# A nanobody against a bacterial YceI-like protein

The target is a bacterial lipid/polyisoprenoid-binding YceI-like domain-containing protein, or possibly one domain of it. The site spans several β-strands and nearby loops, mixing charged, polar and nonpolar residues.

Target sequence: MKQFVTTLLILATLILQAQDKYLTKSGSLGFEASVPSFEEVKAKNESVTVILNTENGEIAALLLVKGFRFKNALMEEHFNENYAESELYPKATFRGKIVNFSMDGLEGSKIQKVTIEGKLDFHGKTKQVTHITANISKNEHIISIEGSFIVQASDFNIEIPKIVKNKLSNEVHVAFNFDLVKK

Starting nanobody: QVQLVESGGGLVQAGGSLRLSCAASGRASRIFVSGWFRQAPGKEREIVGAIRSLDGDTYYADSVRGRVTISRDYAQNTVYLQMNSLKPEDTAVYYCAADKVHVGPSYFDPDSFDYWGQGTQVTVSS

The predicted pose of the binder on its target:
């Protein structure tokens, strides 16, 4: 009888931990250089994996670099071969936290404005990012996270072609939109 | 697989007003950017204005600034374009566009939007 009760308590604990995770494998992320170039440095990836731990606000994201789609197939090839070197560096990852995350703040379908911070790994380089602004909301069993931030291509050892000839061409704007489903 | 449906087009006299609606369906999550574009015969499609869901920020083309207002009803997942003081030059097919992610200096470039409605005709008579 004591062993049966102990087993039930262990199973209940495991179930409760599983309820603290929200996940997607189809998150959306796009980037664009701050000014147009003749090569149009912009792309979208619709296969971003995101995991949120609602107990502590920890968030992780993963994408395959070859999952970025460009309007121009030649530019997509150039990106993978000459900029990202996706054969050598196949993944981009983020590991961080949502500052002051609260599930209570999401009750009643309220929008919570937050800052996300963490480490971004891309092209064999790691960069601390502390200024990601996002909106978080919850509707039933879906947590939606949308936001944007700016990175410098040079921080990831990438040079945007000089034919753009604008001091802002090194800036890359990133936007994301994730619909996480309770695991 | 966002589907967009425009409504509210029609014939209106110069100086009049018209309200276009764009209903989005096919998903539960927010659309990051919604925009209105127009295309007159023989011309390229051009932005009229856009609204960003992140902060409600709006953009309007100079040709319509002060005469149009974009608003959004989040509960109905609908974006509106209120047009006032209409001119014959405003005659065009008006398109609703949306994107889940859209950023950067070409922020309102039509080629960057993934989802489009079929368009609604607006005709402004003198």
């Amino acid at each position: 009888m004591k062993q049966f009760v102990t087993t039930l308590l262990i199973l209940a604990t495991l179930i409760l931990q599983a309820q603290d995770k929200y996940l997607t494998k189809s998150g959306s992320l796009g980037f664009e250089a701050s000014v147009p170039s003749f090569e149009e440095v912009k792309a979208k990836n619709e296969s971003v994996t995101v995991i949120l731990n609602t107990e502590n606000g920890e968030i992780a994201a993963l994408l395959l670099v070859k999952g970025f789609r460009f309007k121009n197939a030649l530019m997509e090839e150039h990106f993978n071969e000459n900029y990202a070197e996706s054969e050598l560096y196949p993944k981009a990852t983020f590991r961080g936290k949502i500052v002051n995350f609260s599930m209570d703040g999401l009750e009643g379908s309220k929008i919570q404005k937050v800052t996300i911070e963490g480490k971004l790994d891309f092209h064999g380089k790691t960069k601390q990012v502390t200024h990601i602004t996002a909106n978080i909301s919850k509707n039933e069993h879906i947590i939606s996270i949308e936001g944007s931030f700016i990175v410098q291509a040079s921080d990831f050892n990438i040079e945007i072609p000089k034919i753009v000839k604008n001091k802002l061409s090194n800036e890359v704007h990133v936007a994301f939109n994730f619909d996480l489903v309770k695991k | 697989q966002v589907q967009l449906v425009e409504s509210g087009g029609g014939l209106v006299q110069a100086g009049g007003s018209l309200r276009l609606s764009c209903a989005a369906s096919g998903r539960a999550s927010r659309i990051f950017v919604s925009g209105w574009f127009r295309q007159a015969p023989g011309k390229e499609r051009e932005i009229v204005g856009a609204i960003r869901s992140l902060d409600g920020d709006t953009y309007y083309a100079d040709s319509v600034r002060g005469r149009v207002t974009i608003s959004r009803d989040y509960a109905q997942n609908t974006v509106y374009l209120q047009m006032n003081s209409l001119k014959p030059e405003d005659t065009a097919v008006y398109y609703c566009a949306a994107d889940k992610v859209h950023v950067g200096p070409s922020y309102f470039d039509p080629d960057s939007f993934d989802y489009w409605g079929q368009g609604t005709q607006v005709t402004v008579s003198s």

Structures and outcomes alike are computed, with binding effects predicted from modelled interfaces rather than measured. Numbering runs sequentially along each chain, without an antibody scheme. Each design edits the best so far, called the reference, and replaces it only by ranking higher. Residues belong to the nanobody unless marked as the target's.

## CDR3 and CDR2 against the strands

How does Lys100→Arg + His102→Phe + Ser112→Asp in CDR3 compare with the start?

Prediction: It ranks far lower. Originally, Lys100 forms a salt bridge with target Glu46, Ser112 hydrogen-bonds to target Lys42, and His102 grazes target Ala175. The variant has no reliable pose, and no single edit can be blamed.

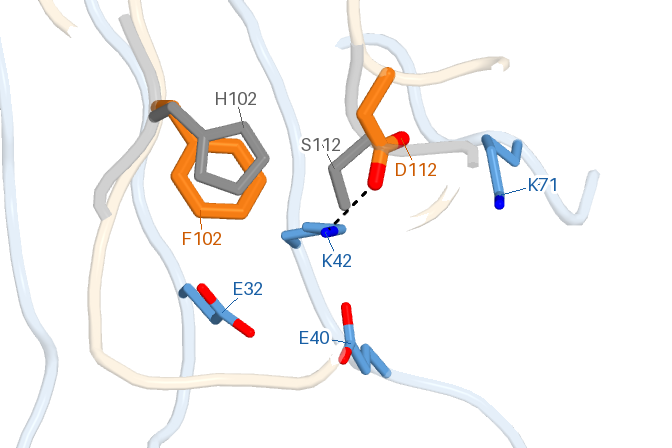
Ser112→Asp + His102→Phe, with old side chains gray, new ones orange, and target Glu32, Glu40, Lys42 and Lys71 blue. The close-ups each come from a single predicted structure, whose polar contacts are dashed; the text counts only contacts that most of the models share.

What does Leu54→Gly do in CDR2?

Prediction: Computed binding goes down. Leu54 rests against target Ala134, Asn135 and Gly147. Glycine probably gives up that packing and loosens the loop, though the new pose is uncertain.

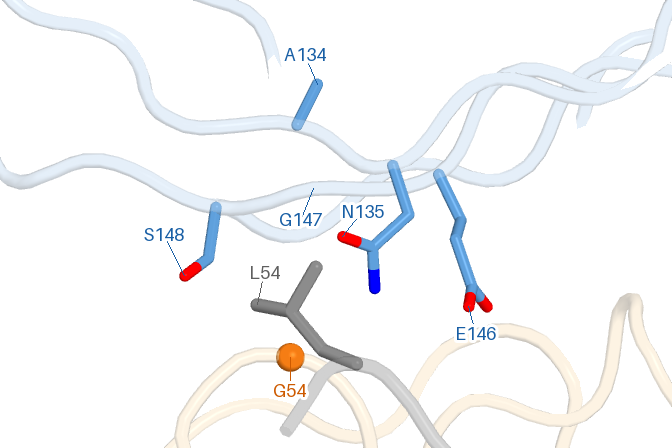
Leu54→Gly beside target Ala134, Asn135, Glu146 and Gly147.

Where does Asp99→Thr + Gly104→Ile + Asp109→Leu in CDR3 land?

Prediction: It comes out far behind. The edits remove two salt bridges, from Asp99 to target Lys44 and from Asp109 to target Lys42, and add bulk near target Glu32 and His173. Any of these could contribute, and the variant cannot be placed confidently.

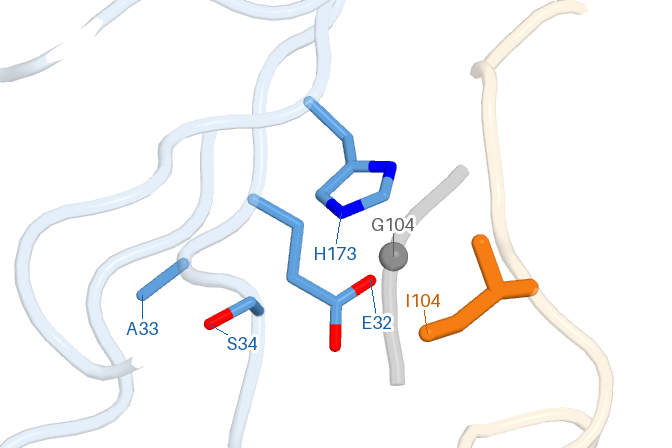
Gly104→Ile, overlaid on the reference pose, near target Glu32 and His173.

How does Lys100→Arg + Ser112→Asp + Phe113→Tyr in CDR3 fare?

Prediction: It is predicted to bind better and becomes the reference. In a shifted pose, Arg100 keeps the salt bridge to target Glu46 and also packs against it. Asp112 turns a hydrogen bond with target Lys42 into a salt bridge, despite nearing target Glu39, and Tyr113 brushes target Lys71. Credit cannot be divided, but the first design shares two of these edits, so the gap between the designs traces to position 102, 113 or both.

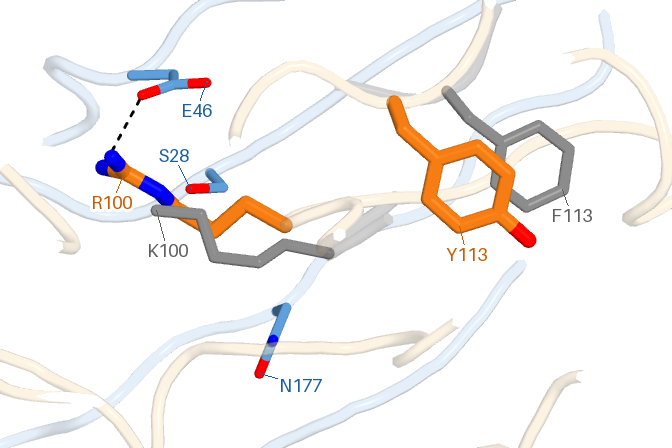
Lys100→Arg + Phe113→Tyr with target Ser28, Glu46 and Asn177.

What follows from Tyr113→Val in CDR3?

Prediction: Modelled binding is much weaker, with no dependable pose. Tyrosine's faint contact with target Lys71 does not explain this; the aromatic ring may support the loop's shape.

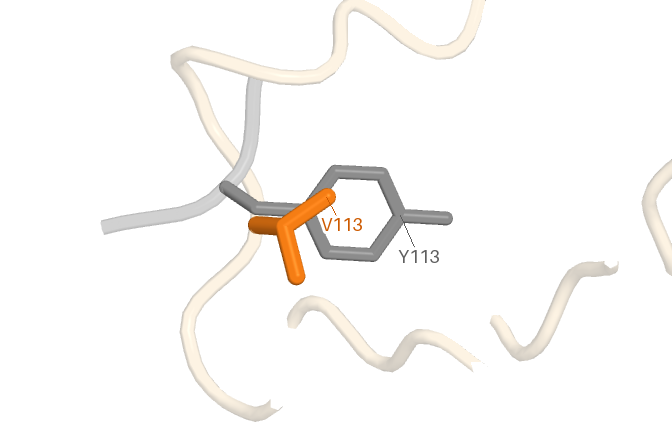
Tyr113→Val, with no target residue close enough to draw.

What about Leu54→Tyr in CDR2?

Prediction: The design ranks far lower. Leu54 lies against target Asn135 and Glu146, while tyrosine's placement is unresolved. Since glycine also loses, this spot seems to suit a medium-sized aliphatic side chain.

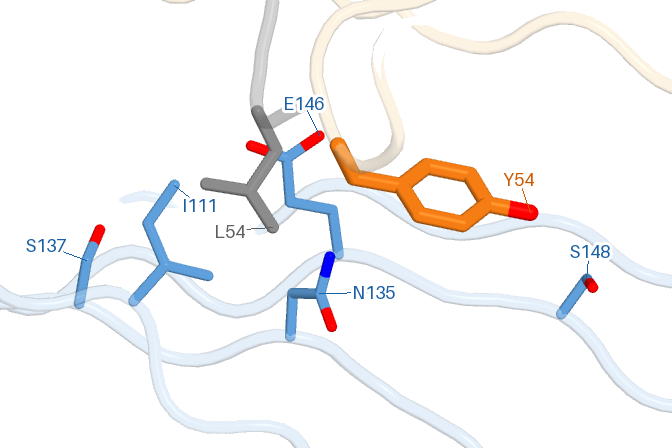
Leu54→Tyr among target Ile111, Asn135, Ser137 and Glu146.

## Along CDR3

How does Asp114→Tyr affect the design?

Prediction: It is predicted to bind worse. Asp114 pairs with target Lys44 despite sitting near target Glu46, whereas tyrosine makes no lasting contact. Val101 also loses its packing against target Gly30. The salt bridge appears worth the nearby repulsion.

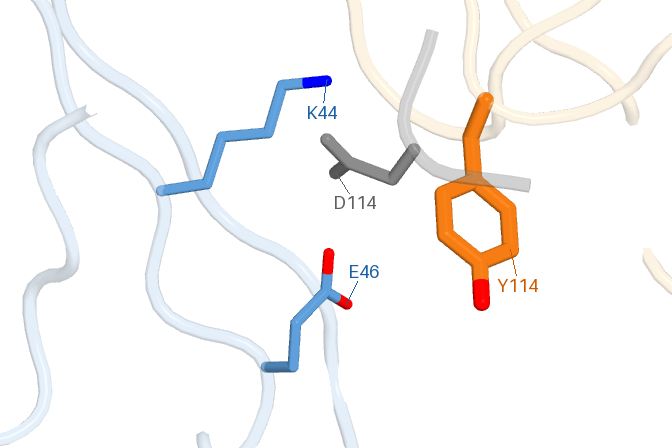
Asp114→Tyr beside target Lys44 and Glu46.

What happens with Arg27→Met + Gly104→Leu + Asp114→Met, spanning CDR1 and CDR3?

Prediction: Computed binding drops sharply, leaving no trustworthy pose. In the reference, Arg27 only skims target Ser26, as Gly104 does target Glu32. Losing Asp114's bridge to target Lys44 plausibly contributes, but the other edits may too.

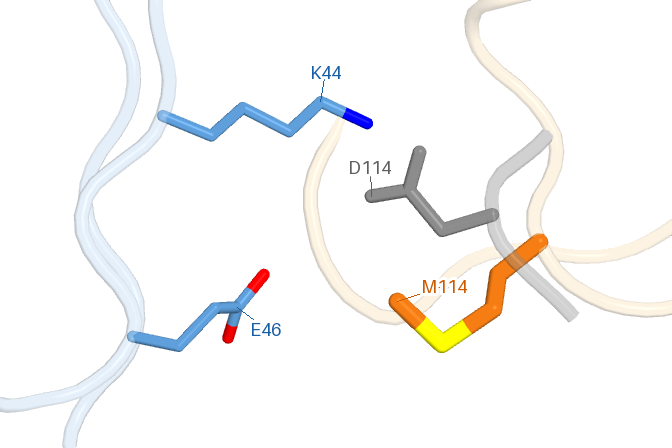
Asp114→Met with target Lys44 and Glu46.

Where does Arg100→Ala + Val101→Gln + Val103→Thr rank?

Prediction: It falls far below the reference. Val101 nestles against target Ser28, Leu29, Gly30, Lys44, Ala175 and Phe176, and Val103 covers an adjoining patch including target Phe31. Burying polar groups there is probably costly, and alanine cannot keep Arg100's bridge to target Glu46. No reliable pose confirms either explanation.

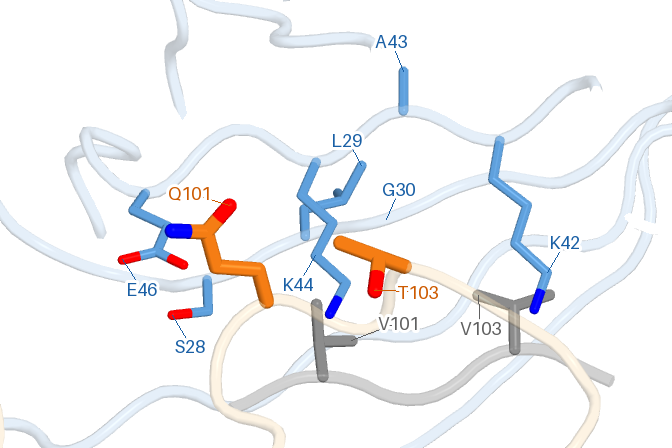
Val101→Gln + Val103→Thr, overlaid on the reference pose, with target Ser28, Leu29, Gly30, Lys42 and Lys44.

What does Asp111→Glu change?

Prediction: The ranking holds about level, so the reference stays. A backbone hydrogen bond to target Lys71 gives way to a salt bridge with the same residue, apparently an even trade.

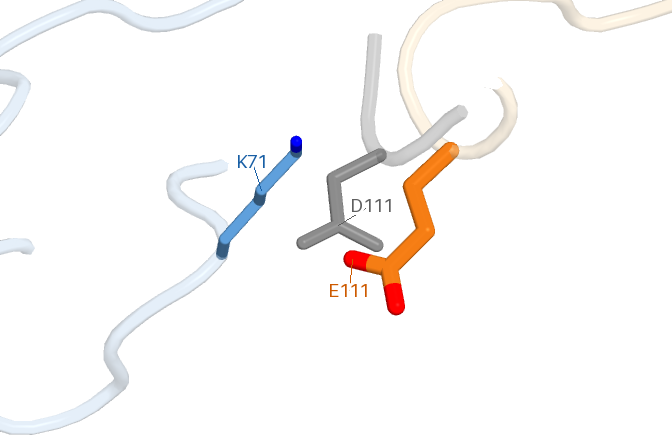
Asp111→Glu beside target Lys71.

How does His102→Gln compare?

Prediction: Computed binding is essentially unchanged. Both side chains merely graze target Ala175. The pose shifts, gaining a hydrogen bond from Ser53 to target Glu146 and losing one from Arg30 to target Asp179, among other exchanges that seem to balance.

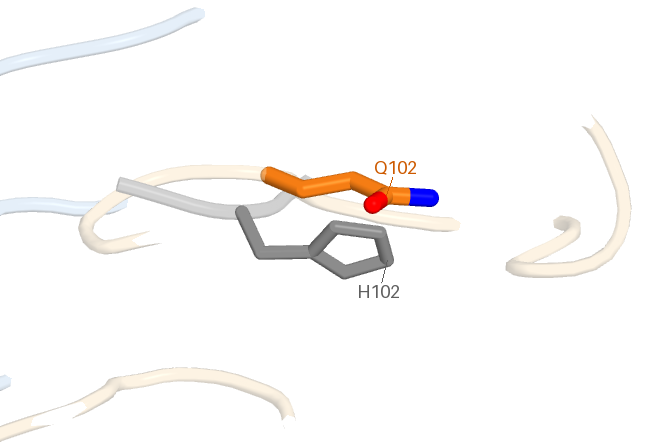
His102→Gln, with no target residue within drawing range.

What is the effect of Tyr115→Val?

Prediction: The design is predicted to bind far worse. Tyr115 hydrogen-bonds to target Glu46, which valine's side chain cannot do. The ring may also brace the base of CDR3, but the variant's pose is too uncertain to tell.

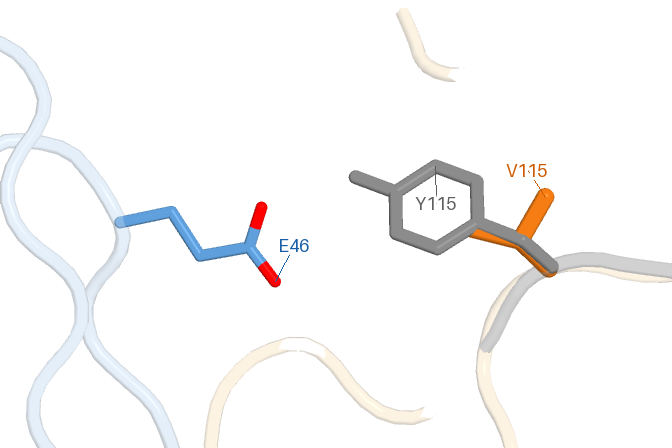
Tyr115→Val, overlaid on the reference pose, near target Glu46.

And Val101→Asp?

Prediction: It comes out far behind, without a credible pose. The edit puts a carboxylate where valine packs closely against target Leu29, Ala175 and Phe176. Stripping water from that charge is likely expensive, and this single edit shows that position 101 matters by itself.

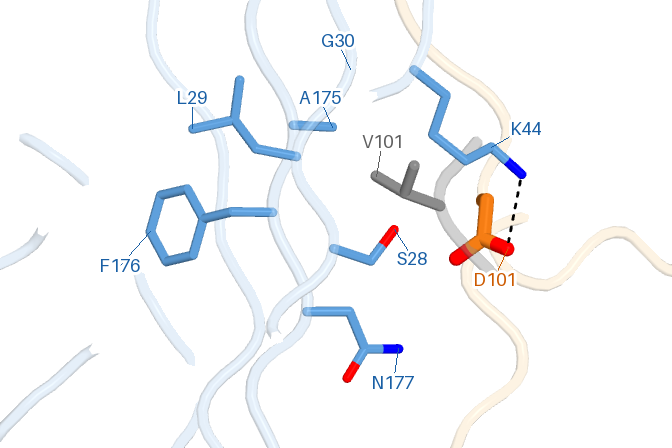
Val101→Asp among target Ser28, Leu29, Gly30, Lys44, Ala175 and Phe176.

## CDR1 and its neighbouring loops

What does Phe32→Ala do in CDR1?

Prediction: Computed binding goes up, making this the reference. Alanine keeps contact with target Glu146 but loses target Asn177. As the pose shifts, Ala28 and Arg30 gain packing against target Asn139 and Ile111 respectively, and Leu54 gains a backbone hydrogen bond to target Lys113, while Arg100 loses its bridge to target Glu46. Removing the ring may let the loops settle more comfortably.

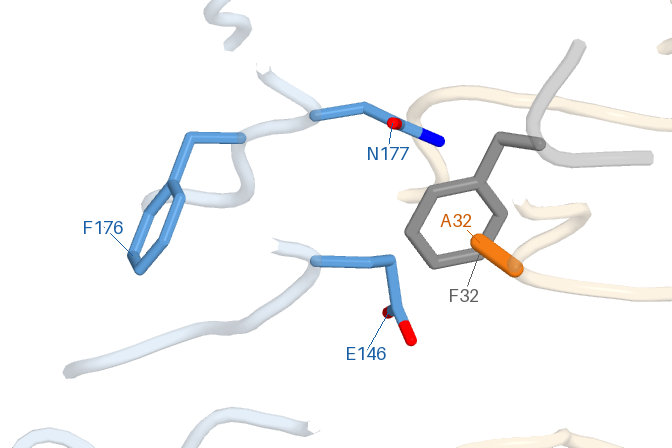
Phe32→Ala near target Glu146, Phe176 and Asn177.

How does Ser53→Gln + Asp99→Phe + Gly104→His fare across CDR2 and CDR3?

Prediction: It roughly ties and is not kept. Position 53 loses a backbone hydrogen bond to target Asn135, and position 99 its bridge to target Lys44. His104 packs against and hydrogen-bonds to target His173 in a shifted pose, perhaps compensating. Neither Asp99 nor Gly104 therefore looks indispensable.

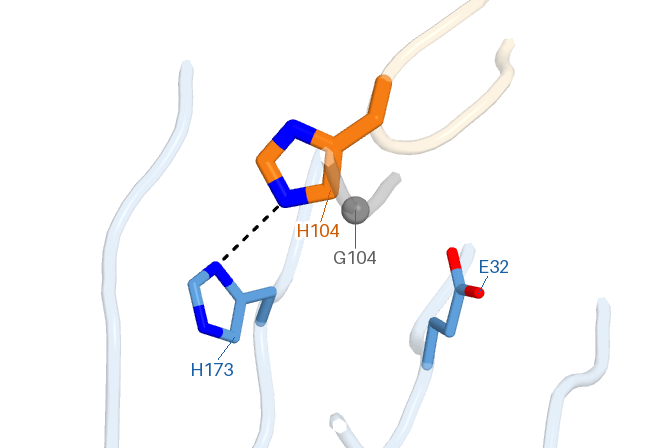
Gly104→His with target Glu32 and His173.

Where does Ala32→Tyr + Arg100→Lys + Ser106→Ala, in CDR1 and CDR3, land?

Prediction: It ranks lower. Tyr32 still touches target Glu146, Lys100 bridges to target Glu46 where arginine reaches target Asp179, and position 106 has no steady contact either way. Two contacts gained with Ala32 disappear, suggesting a cost to restoring a ring, though that edit is not isolated.

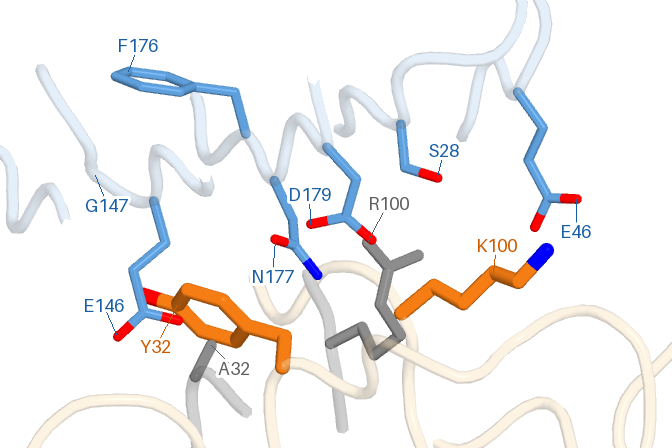
Arg100→Lys + Ala32→Tyr with target Glu46, Glu146, Asn177 and Asp179.

What comes of Phe108→Thr in CDR3?

Prediction: Modelled binding stays about the same, and the reference stands. Neither residue engages the target steadily, which may explain the tolerance.

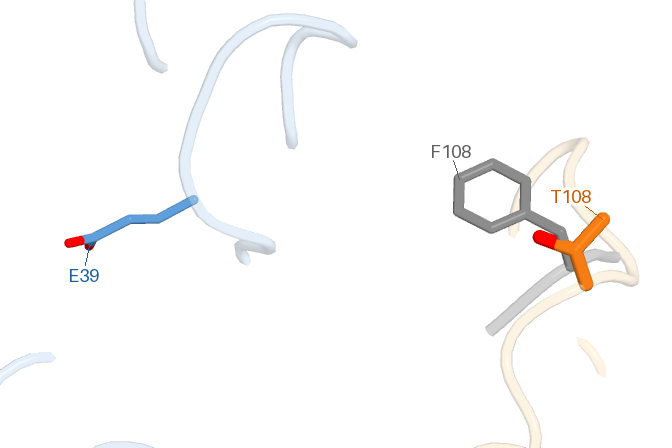
Phe108→Thr near target Glu39.

How does Ile31→Pro in CDR1 compare?

Prediction: It comes out ahead and becomes the reference. Both residues only brush target Asn177, so direct contact does not explain the gain. Arg27 acquires hydrogen bonds to target Ser26 and Ser28, while Ala28, Ser29 and Arg30 each lose a contact. Proline restricts the backbone and may favor this arrangement of CDR1.

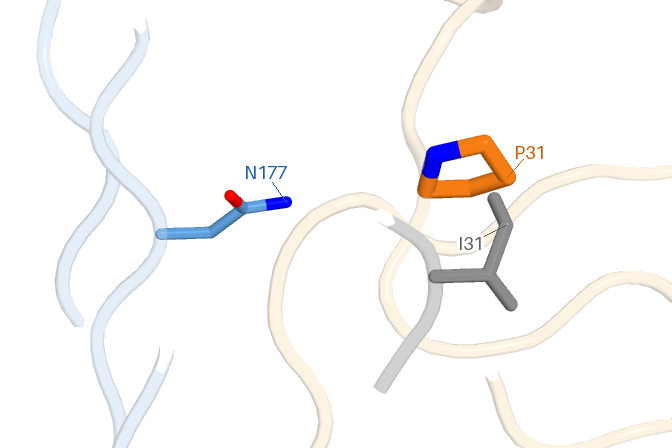
Ile31→Pro beside target Asn177.

## The whole interface

The best design carries Ile31→Pro + Phe32→Ala + Lys100→Arg + Ser112→Asp + Phe113→Tyr. It is predicted to bind far better than the start, with a confidently modelled interface.

Final sequence: QVQLVESGGGLVQAGGSLRLSCAASGRASRPAVSGWFRQAPGKEREIVGAIRSLDGDTYYADSVRGRVTISRDYAQNTVYLQMNSLKPEDTAVYYCAADRVHVGPSYFDPDDYDYWGQGTQVTVSS

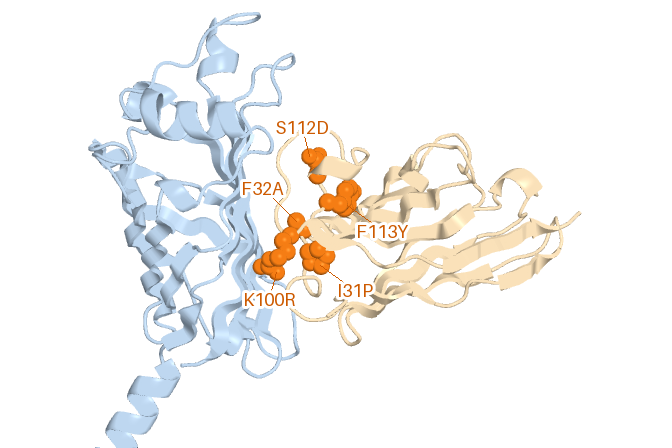
The final complex, with the target pale blue, the nanobody pale orange and side chains that differ from the start as orange spheres.

The predictions favor a compact nonpolar centre, with Val101 and probably Val103 lying against the target strands around Leu29, Phe31 and Ala175. Around it they favor complementary charges: Asp112 and Asp114 face target Lys42, Lys71 and Lys44, while Arg27, Arg30 and Arg100 reach target Glu46 and Asp179. They also prefer leucine at 54, a small residue at 32, proline at 31, and tyrosine over valine at 113 and 115.

The modelled results argue against a negative charge at 101, losing the acid at 114, or moving to a much smaller or larger residue at 54. There is room for Gln102, Thr108 or Glu111, but sparse target contact alone does not make a position safe to change, as Tyr113 shows.